# Changing the interface of a nanobody against an ester cyclase

The target was an ester cyclase from Caldilineaceae, with this sequence: MSIERTRTVMNRYWSADHGDVSMLADDVVFTLMPTGQESHGPEAVLNTLNEFYRAAFDAGVEPRMTIFDDGHAVFEGTFVGRHVGEFAGIPATGKTVHVPICIIYDVEDEQIKRARVYFELPVLMQQLTATTLPV

The starting binder was a 115-residue nanobody (VHH): QVQLVESGGGLVQAGGSLRLSCAASGFTRRPFMMYWYRQAPGKEREWVAAIFVSTGVAEYADSVKGRFTISRDNAKNTVYLQMNSLKPEDTAVYYCYVYDRGDYWGQGTQVTVSA

Residues are numbered sequentially along each chain, not by an antibody scheme. Every structure and binding outcome here was computed, not measured.

The site joined two parts of the target: a helix carrying Arg7, Asn11, Arg12, Trp14 and Ser15, and a strand running from Val61 to Thr66. The binder's Phe32, in CDR1, spanned the two, while its CDR2 met the strand through Phe52, Thr55 and Glu59. The binder met the helix with Tyr35, framework Trp47, and the CDR3 residues Tyr99 and Asp103.

## Phe32 to Tyr, Met33 to Ala

Both changes fell in CDR1. Phe32 had rested against the target's Trp14, Ser15 and Pro63, while Met33 only grazed its Asn11.

In terms of predicted binding, the pair was a large step backward from the starting design, which was retained. Tyr32 reached the same target residues, and Ala33 made no lasting contact. The new hydroxyl may have been hard to accommodate in this version of the binder, but the contacts did not explain the loss.

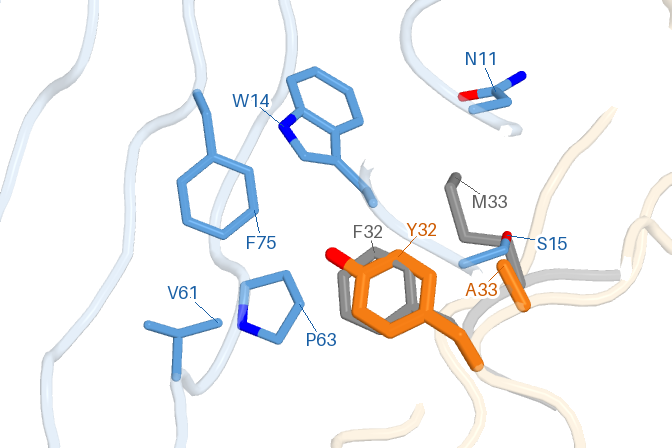
Phe32 to Tyr and Met33 to Ala, with old side chains in gray, new ones in orange, and target residues including Trp14, Ser15 and Pro63 in blue. Only one of the repeated predictions is pictured each time, with dashes for its possible hydrogen bonds; only those that persist from model to model count as bonds in the text.

## Met33 to Ala, Val57 to Ile

This mutant paired Met33 to Ala with a change in CDR2, where Val57 had lightly brushed the target's Pro63 and Arg64.

Carrying both, the nanobody was predicted to bind better, and it became the best design so far. Ile57 settled against the target's Arg64, probably helped by its extra carbon. The binder's Phe32 also gained contact with target Phe75, and its Thr55 formed a hydrogen bond to the backbone of target Pro63. Since Ala33 appeared in both mutants, its partner change seemed to decide the outcome.

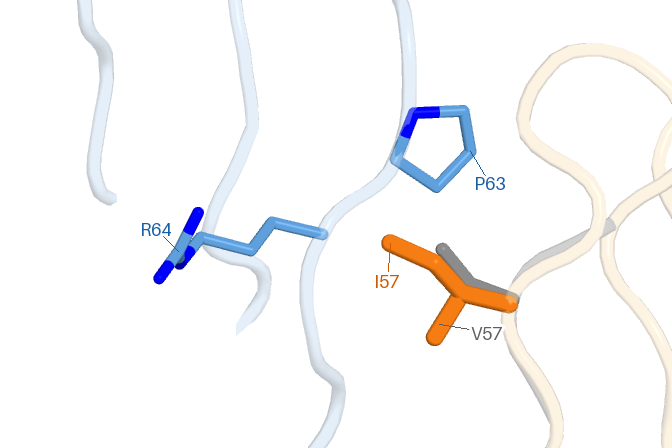
Val57 to Ile beside the target's Pro63 and Arg64.

## Ser54 to Thr, Ile57 to Thr, Tyr97 to Val, Asp103 to Phe

In CDR2, Ser54 had skimmed the target strand and Ile57 had leaned on its Arg64. In CDR3, Tyr97 had just reached the target's Arg12, with which Asp103 formed a salt bridge.

The model rated these changes highly detrimental relative to the best design so far, and they were dropped. No reliable binding arrangement emerged. Phenylalanine cannot pair with arginine's charge as aspartate does, so the missing salt bridge was one plausible cause.

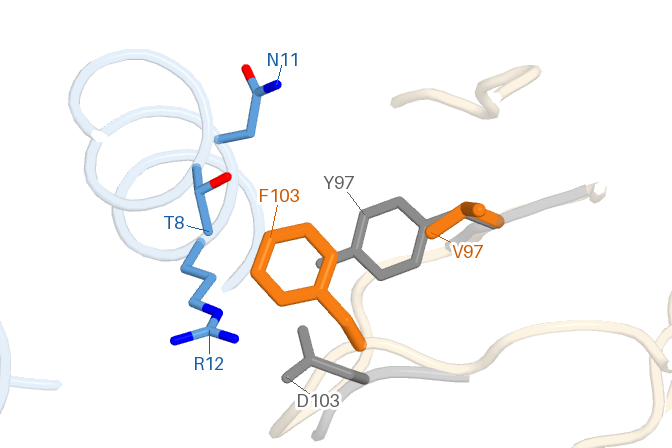
Asp103 to Phe and Tyr97 to Val, overlaid on the earlier design's pose near the target's Thr8, Asn11 and Arg12.

## Arg29 to Glu, Tyr35 to Lys, Thr55 to Tyr, Tyr99 to Val

The binder's Arg29 had grazed target Ala16 and Asp17, and Tyr35 had hydrogen-bonded to target Asn11. Thr55 had lain against the target's Glu62 and Pro63, and Tyr99 against its Arg12 and Ser15.

Once these changes were introduced, the predicted interaction weakened sharply, and none was kept. The mutant could not be placed with confidence. Removing two rings from the helix while crowding a new one against the strand may have spoiled the fit on both sides.

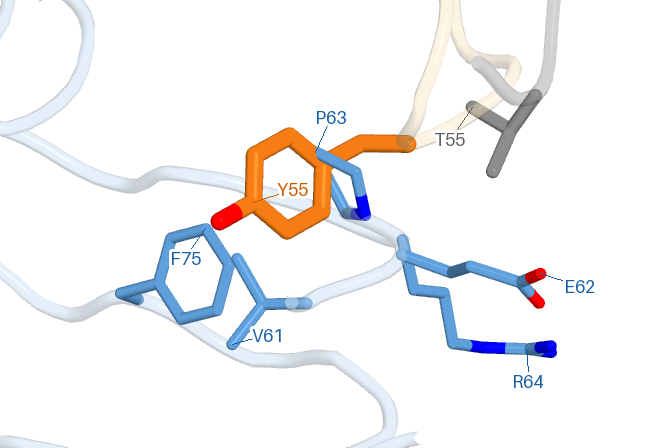
Thr55 to Tyr, overlaid on the earlier design's pose near the target's Glu62, Pro63 and Arg64.

## Tyr35 to Met, Tyr99 to Trp

Both binder tyrosines had faced the target helix, Tyr35 at its Asn11 and Tyr99 at its Arg12 and Ser15.

For this mutant, binding was expected to be far weaker than for the best design so far, which stayed in place. Its position on the target was uncertain. Methionine lacks tyrosine's hydrogen-bonding hydroxyl, and tryptophan may have been too broad for the helix surface, but their effects could not be separated.

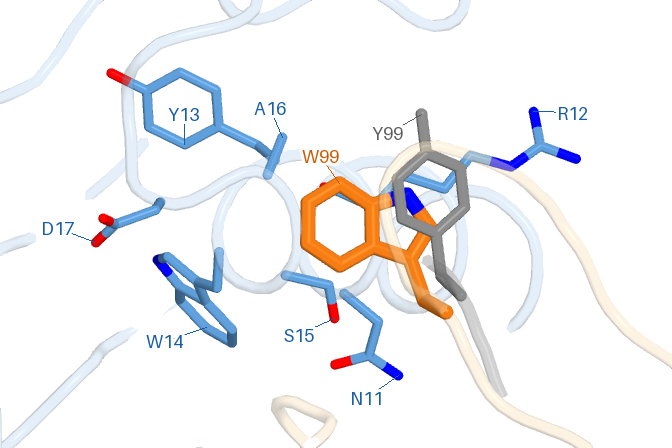
Tyr99 to Trp, overlaid on the earlier design's pose among target residues Asn11 to Asp17.

## Phe52 to Tyr, Glu59 to Asp

In CDR2, Phe52 had covered the target's Pro63 and Thr66. Glu59 had hydrogen-bonded to both the backbone and the side chain of that threonine.

The mutant behaved in the model as a badly compromised binder and was set aside. Tyr52 still met target Pro63 and now hydrogen-bonded to Thr66, but Asp59 only brushed the target's Thr66 and Phe68. Aspartate has glutamate's charge but is one carbon shorter, which suggested that reach mattered here.

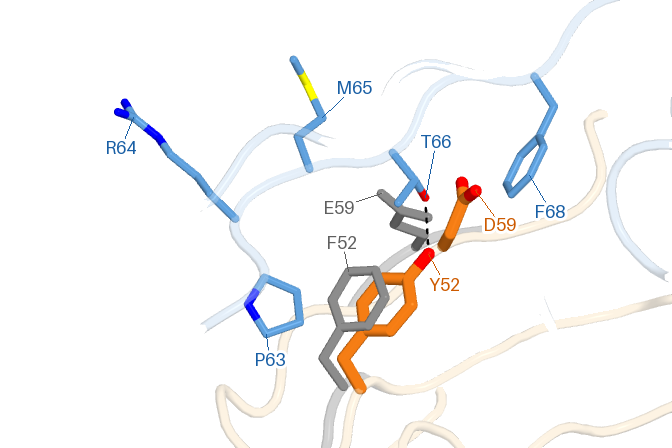
Phe52 to Tyr and Glu59 to Asp beside the target's Pro63, Thr66 and Phe68.

## Tyr35 to Thr, Thr55 to Ala, Glu59 to Thr, Asp103 to Gln

Each original residue had made a polar contact. Tyr35, Thr55 and Glu59 had hydrogen-bonded to the target's Asn11, Pro63 and Thr66 respectively, and Asp103 had paired with its Arg12.

For computed binding, this was a major setback from the best design so far, and the changes were discarded. No dependable complex was found. Disturbing so many polar anchors together probably left too little to orient the binder.

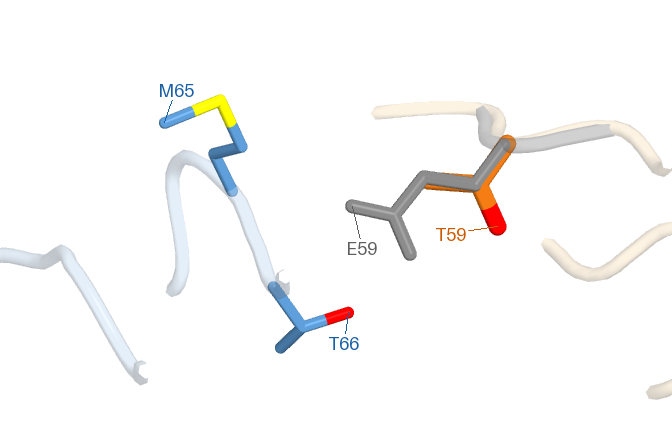
Glu59 to Thr, overlaid on the earlier design's pose near the target's Met65 and Thr66.

## Phe52 to Arg, Ile57 to Tyr

These hydrophobic CDR2 residues had lined the target strand, Phe52 over its Pro63 and Thr66, and Ile57 against its Arg64.

With both changes, the nanobody was predicted to bind much worse than the best design so far, and neither was retained. Its placement was unresolved. Arginine may have brought an unwelcome positive charge near target Arg64, and tyrosine may have been too bulky to stand in for isoleucine.

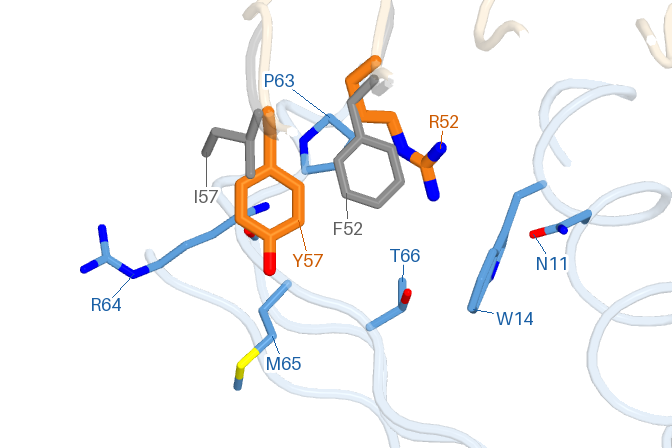
Phe52 to Arg and Ile57 to Tyr, overlaid on the earlier design's pose near the target's Pro63, Arg64 and Thr66.

## Ser54 to Ala, Ala58 to Gly

In CDR2, Ser54 had lightly touched the target's Val61, Glu62 and Pro63, while Ala58 had made no consistent contact.

The pair was predicted to benefit binding, and this mutant became the best design so far. Ala54 only grazed target Val61 and Pro63, and Gly58 found no steady partner, but the binder's Phe52 gained contact with target Met65. The effect may have been indirect, as glycine's flexible backbone can let neighbouring residues settle differently.

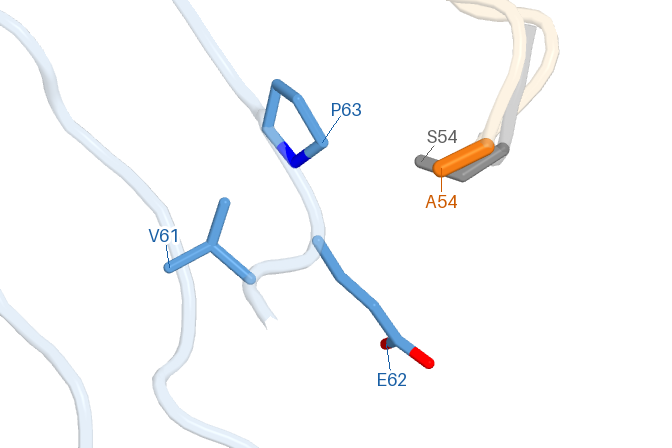
Ser54 to Ala beside the target's Val61, Glu62 and Pro63.

## Phe32 to Tyr, Tyr35 to Asn, Ala54 to Ser, Asp100 to Tyr

The binder's Phe32 had nestled among target Trp14, Ser15, Pro63 and Phe75, and Tyr35 had hydrogen-bonded to target Asn11. Ala54 had skimmed the strand, and Asp100 in CDR3 had lacked a regular target partner.

With these changes in place, the predicted interaction strengthened, and all four passed into the best design so far. Tyr32 kept the same neighbours, Asn35 and Ser54 made only glancing contacts, and Tyr100 made no lasting one. The binder even lost Phe52's contact with target Met65, along with a hydrogen bond that Arg29 had by then formed to the backbone of target Ala16.

The contacts therefore did not explain the gain. Tyr32 had earlier been part of a large loss, so its effect may have depended on context, perhaps on the smaller side chain at binder position 35.

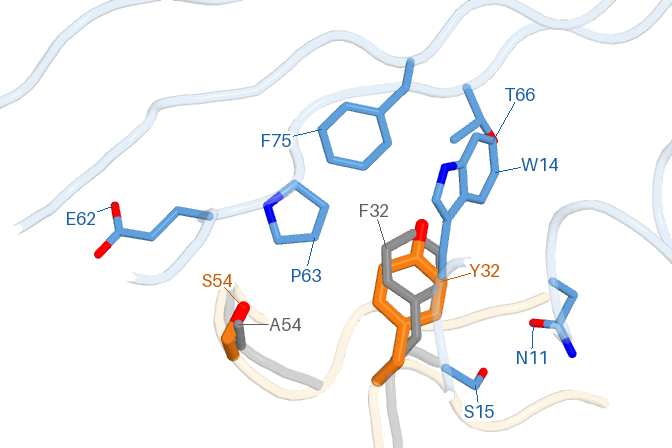
Phe32 to Tyr and Ala54 to Ser near the target's Trp14, Ser15, Glu62, Pro63 and Phe75.

## Phe52 to Trp, Thr55 to Leu, Ile57 to Thr, Tyr97 to Asp

Between them, the binder's Phe52, Thr55 and Ile57 had covered target Glu62, Pro63, Arg64 and Thr66. Tyr97 had brushed the target's Asn11 and Arg12.

Expected binding for this mutant fell far below that of the best design so far, so it went no further. No trustworthy arrangement was obtained. Leucine has no hydroxyl to offer the target backbone and tryptophan needs more room than phenylalanine, either of which could have unseated CDR2.

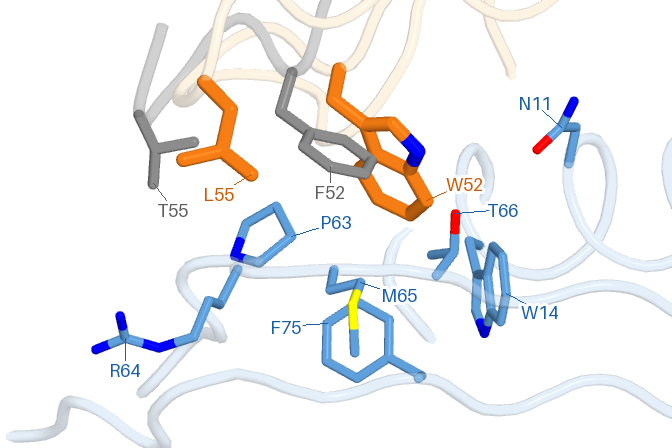
Phe52 to Trp and Thr55 to Leu near the target's Pro63, Arg64, Met65 and Thr66.

## Ala33 to Tyr, Glu59 to Ile

The binder's Ala33 had just reached target Asn11. Glu59 had lain against the target's Met65 and Thr66, hydrogen-bonding to the latter.

This mutant was modelled as a severely impaired binder and was not carried forward. Its contacts could not be assigned reliably. Isoleucine cannot replace glutamate's hydrogen bonds, a likely cost, and a large ring in place of alanine may have added crowding.

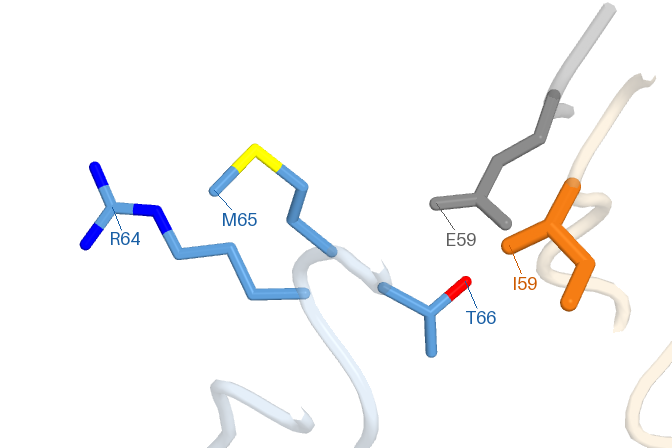
Glu59 to Ile beside the target's Arg64, Met65 and Thr66.

## Tyr32 to Met, Asn35 to Gln

In CDR1, Tyr32 had sat among the target's Trp14, Ser15, Pro63 and Phe75, while Asn35 had grazed its Asn11.

In predicted binding, the pair was a long step back from the best design so far and was rejected. The model settled on no clear complex. Flexible methionine probably matched the ring-rich patch less well than a flat aromatic side chain, although the longer glutamine could also have contributed.

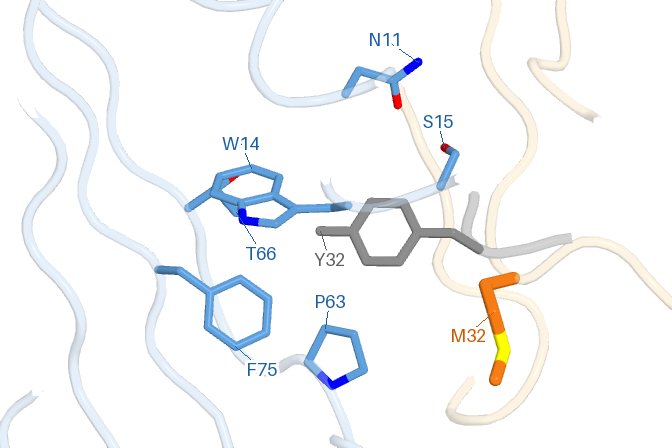
Tyr32 to Met, overlaid on the earlier design's pose near the target's Trp14, Ser15, Pro63 and Phe75.

## Tyr32 to Gln, Ser54 to Thr, Ile57 to Val, Tyr97 to Phe

The binder's Tyr32 had bridged the target's helix and strand, and Ile57 had pressed on target Arg64. Ser54 and Tyr97 had made only marginal contacts.

Bearing these changes, the nanobody was computed to bind far worse than the best design so far, which was kept. Its orientation was left in doubt. Trading the ring for a polar amide and shortening isoleucine to valine plausibly removed useful nonpolar surface.

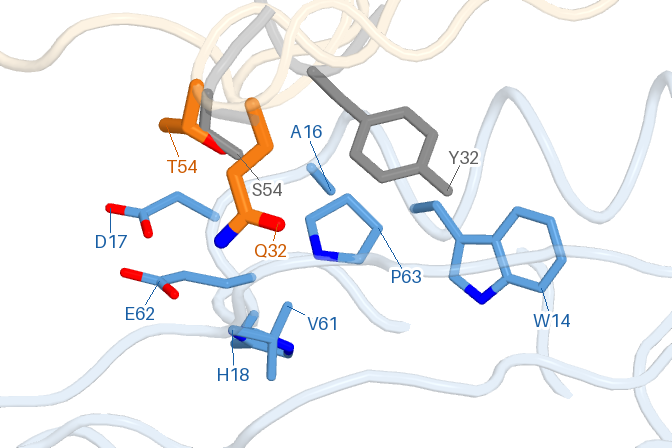
Tyr32 to Gln and Ser54 to Thr near the target's Trp14, Val61, Glu62 and Pro63.

## Arg29 to Ala, Tyr32 to Phe, Glu59 to Lys, Asp103 to Arg

The binder's Arg29 had brushed target Asp17, and Tyr32 had occupied the patch around target Trp14. Glu59 had hydrogen-bonded to the target's Thr66, and Asp103 had formed the salt bridge with its Arg12.

The set was predicted to be very harmful to binding relative to the best design so far, and it was dropped. No convincing placement emerged. Phe32 had served in earlier designs, so the charge reversals were likelier causes, since they would put positive side chains near the target's Arg12 and Arg64.

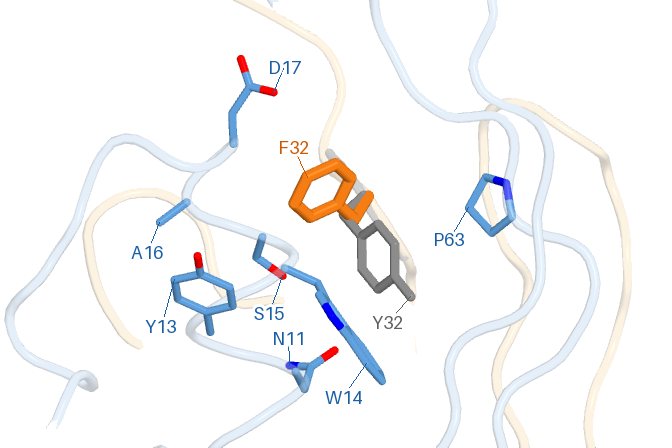
Tyr32 to Phe, overlaid on the earlier design's pose near the target's Trp14, Ser15 and Pro63.

## The final design

The best design overall had this sequence: QVQLVESGGGLVQAGGSLRLSCAASGFTRRPYAMNWYRQAPGKEREWVAAIFVSTGIGEYADSVKGRFTISRDNAKNTVYLQMNSLKPEDTAVYYCYVYYRGDYWGQGTQVTVSA

It differed from the start by Phe32 to Tyr, Met33 to Ala, Tyr35 to Asn, Val57 to Ile, Ala58 to Gly and Asp100 to Tyr, with position 54 back at serine. Its interface was modelled with confidence, and its predicted binding was far better than the starting design's.

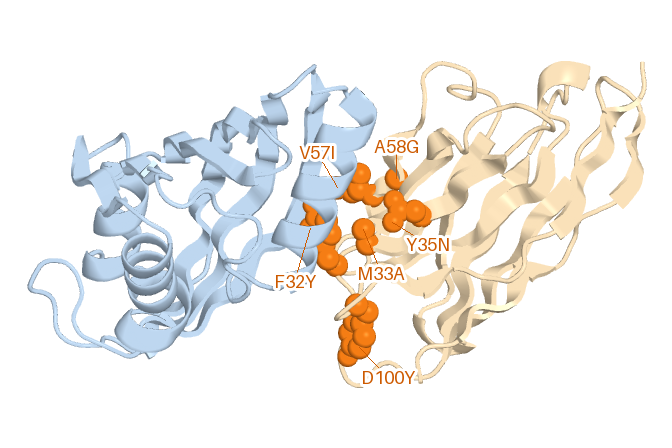
The final complex, with the target in pale blue, the binder in pale orange, and side chains that differ from the start as orange spheres.

## What this target wants from a binder

The predictions favored a binder that held helix and strand together, with an aromatic ring at position 32 against the target's Trp14, Ser15, Pro63 and Phe75. Whether tyrosine suited that spot seemed to depend on the rest of the binder.

Along the strand, they favored Phe52 over target Pro63 and Thr66, hydrophobic Ile57 against target Arg64, small polar Thr55 at the backbone of target Pro63, and Glu59, long enough to hydrogen-bond to target Thr66. Along the helix, they favored aromatic Tyr99 on target Arg12 and Ser15, and acidic Asp103 opposite that arginine. The binder's Trp47 rested on target Arg7 but was never varied.

Mutants that shortened Glu59, removed or reversed either anchoring negative charge, or replaced the rings at 32, 52 or 99 with nonaromatic side chains all had much poorer predicted binding, as did those with larger rings at 52 or 99. Changes always came in groups, so these were patterns and not verdicts on single residues. The predicted gains came with the anchors intact and included changes at lightly engaged binder positions, such as smaller side chains at 33, 35 and 58.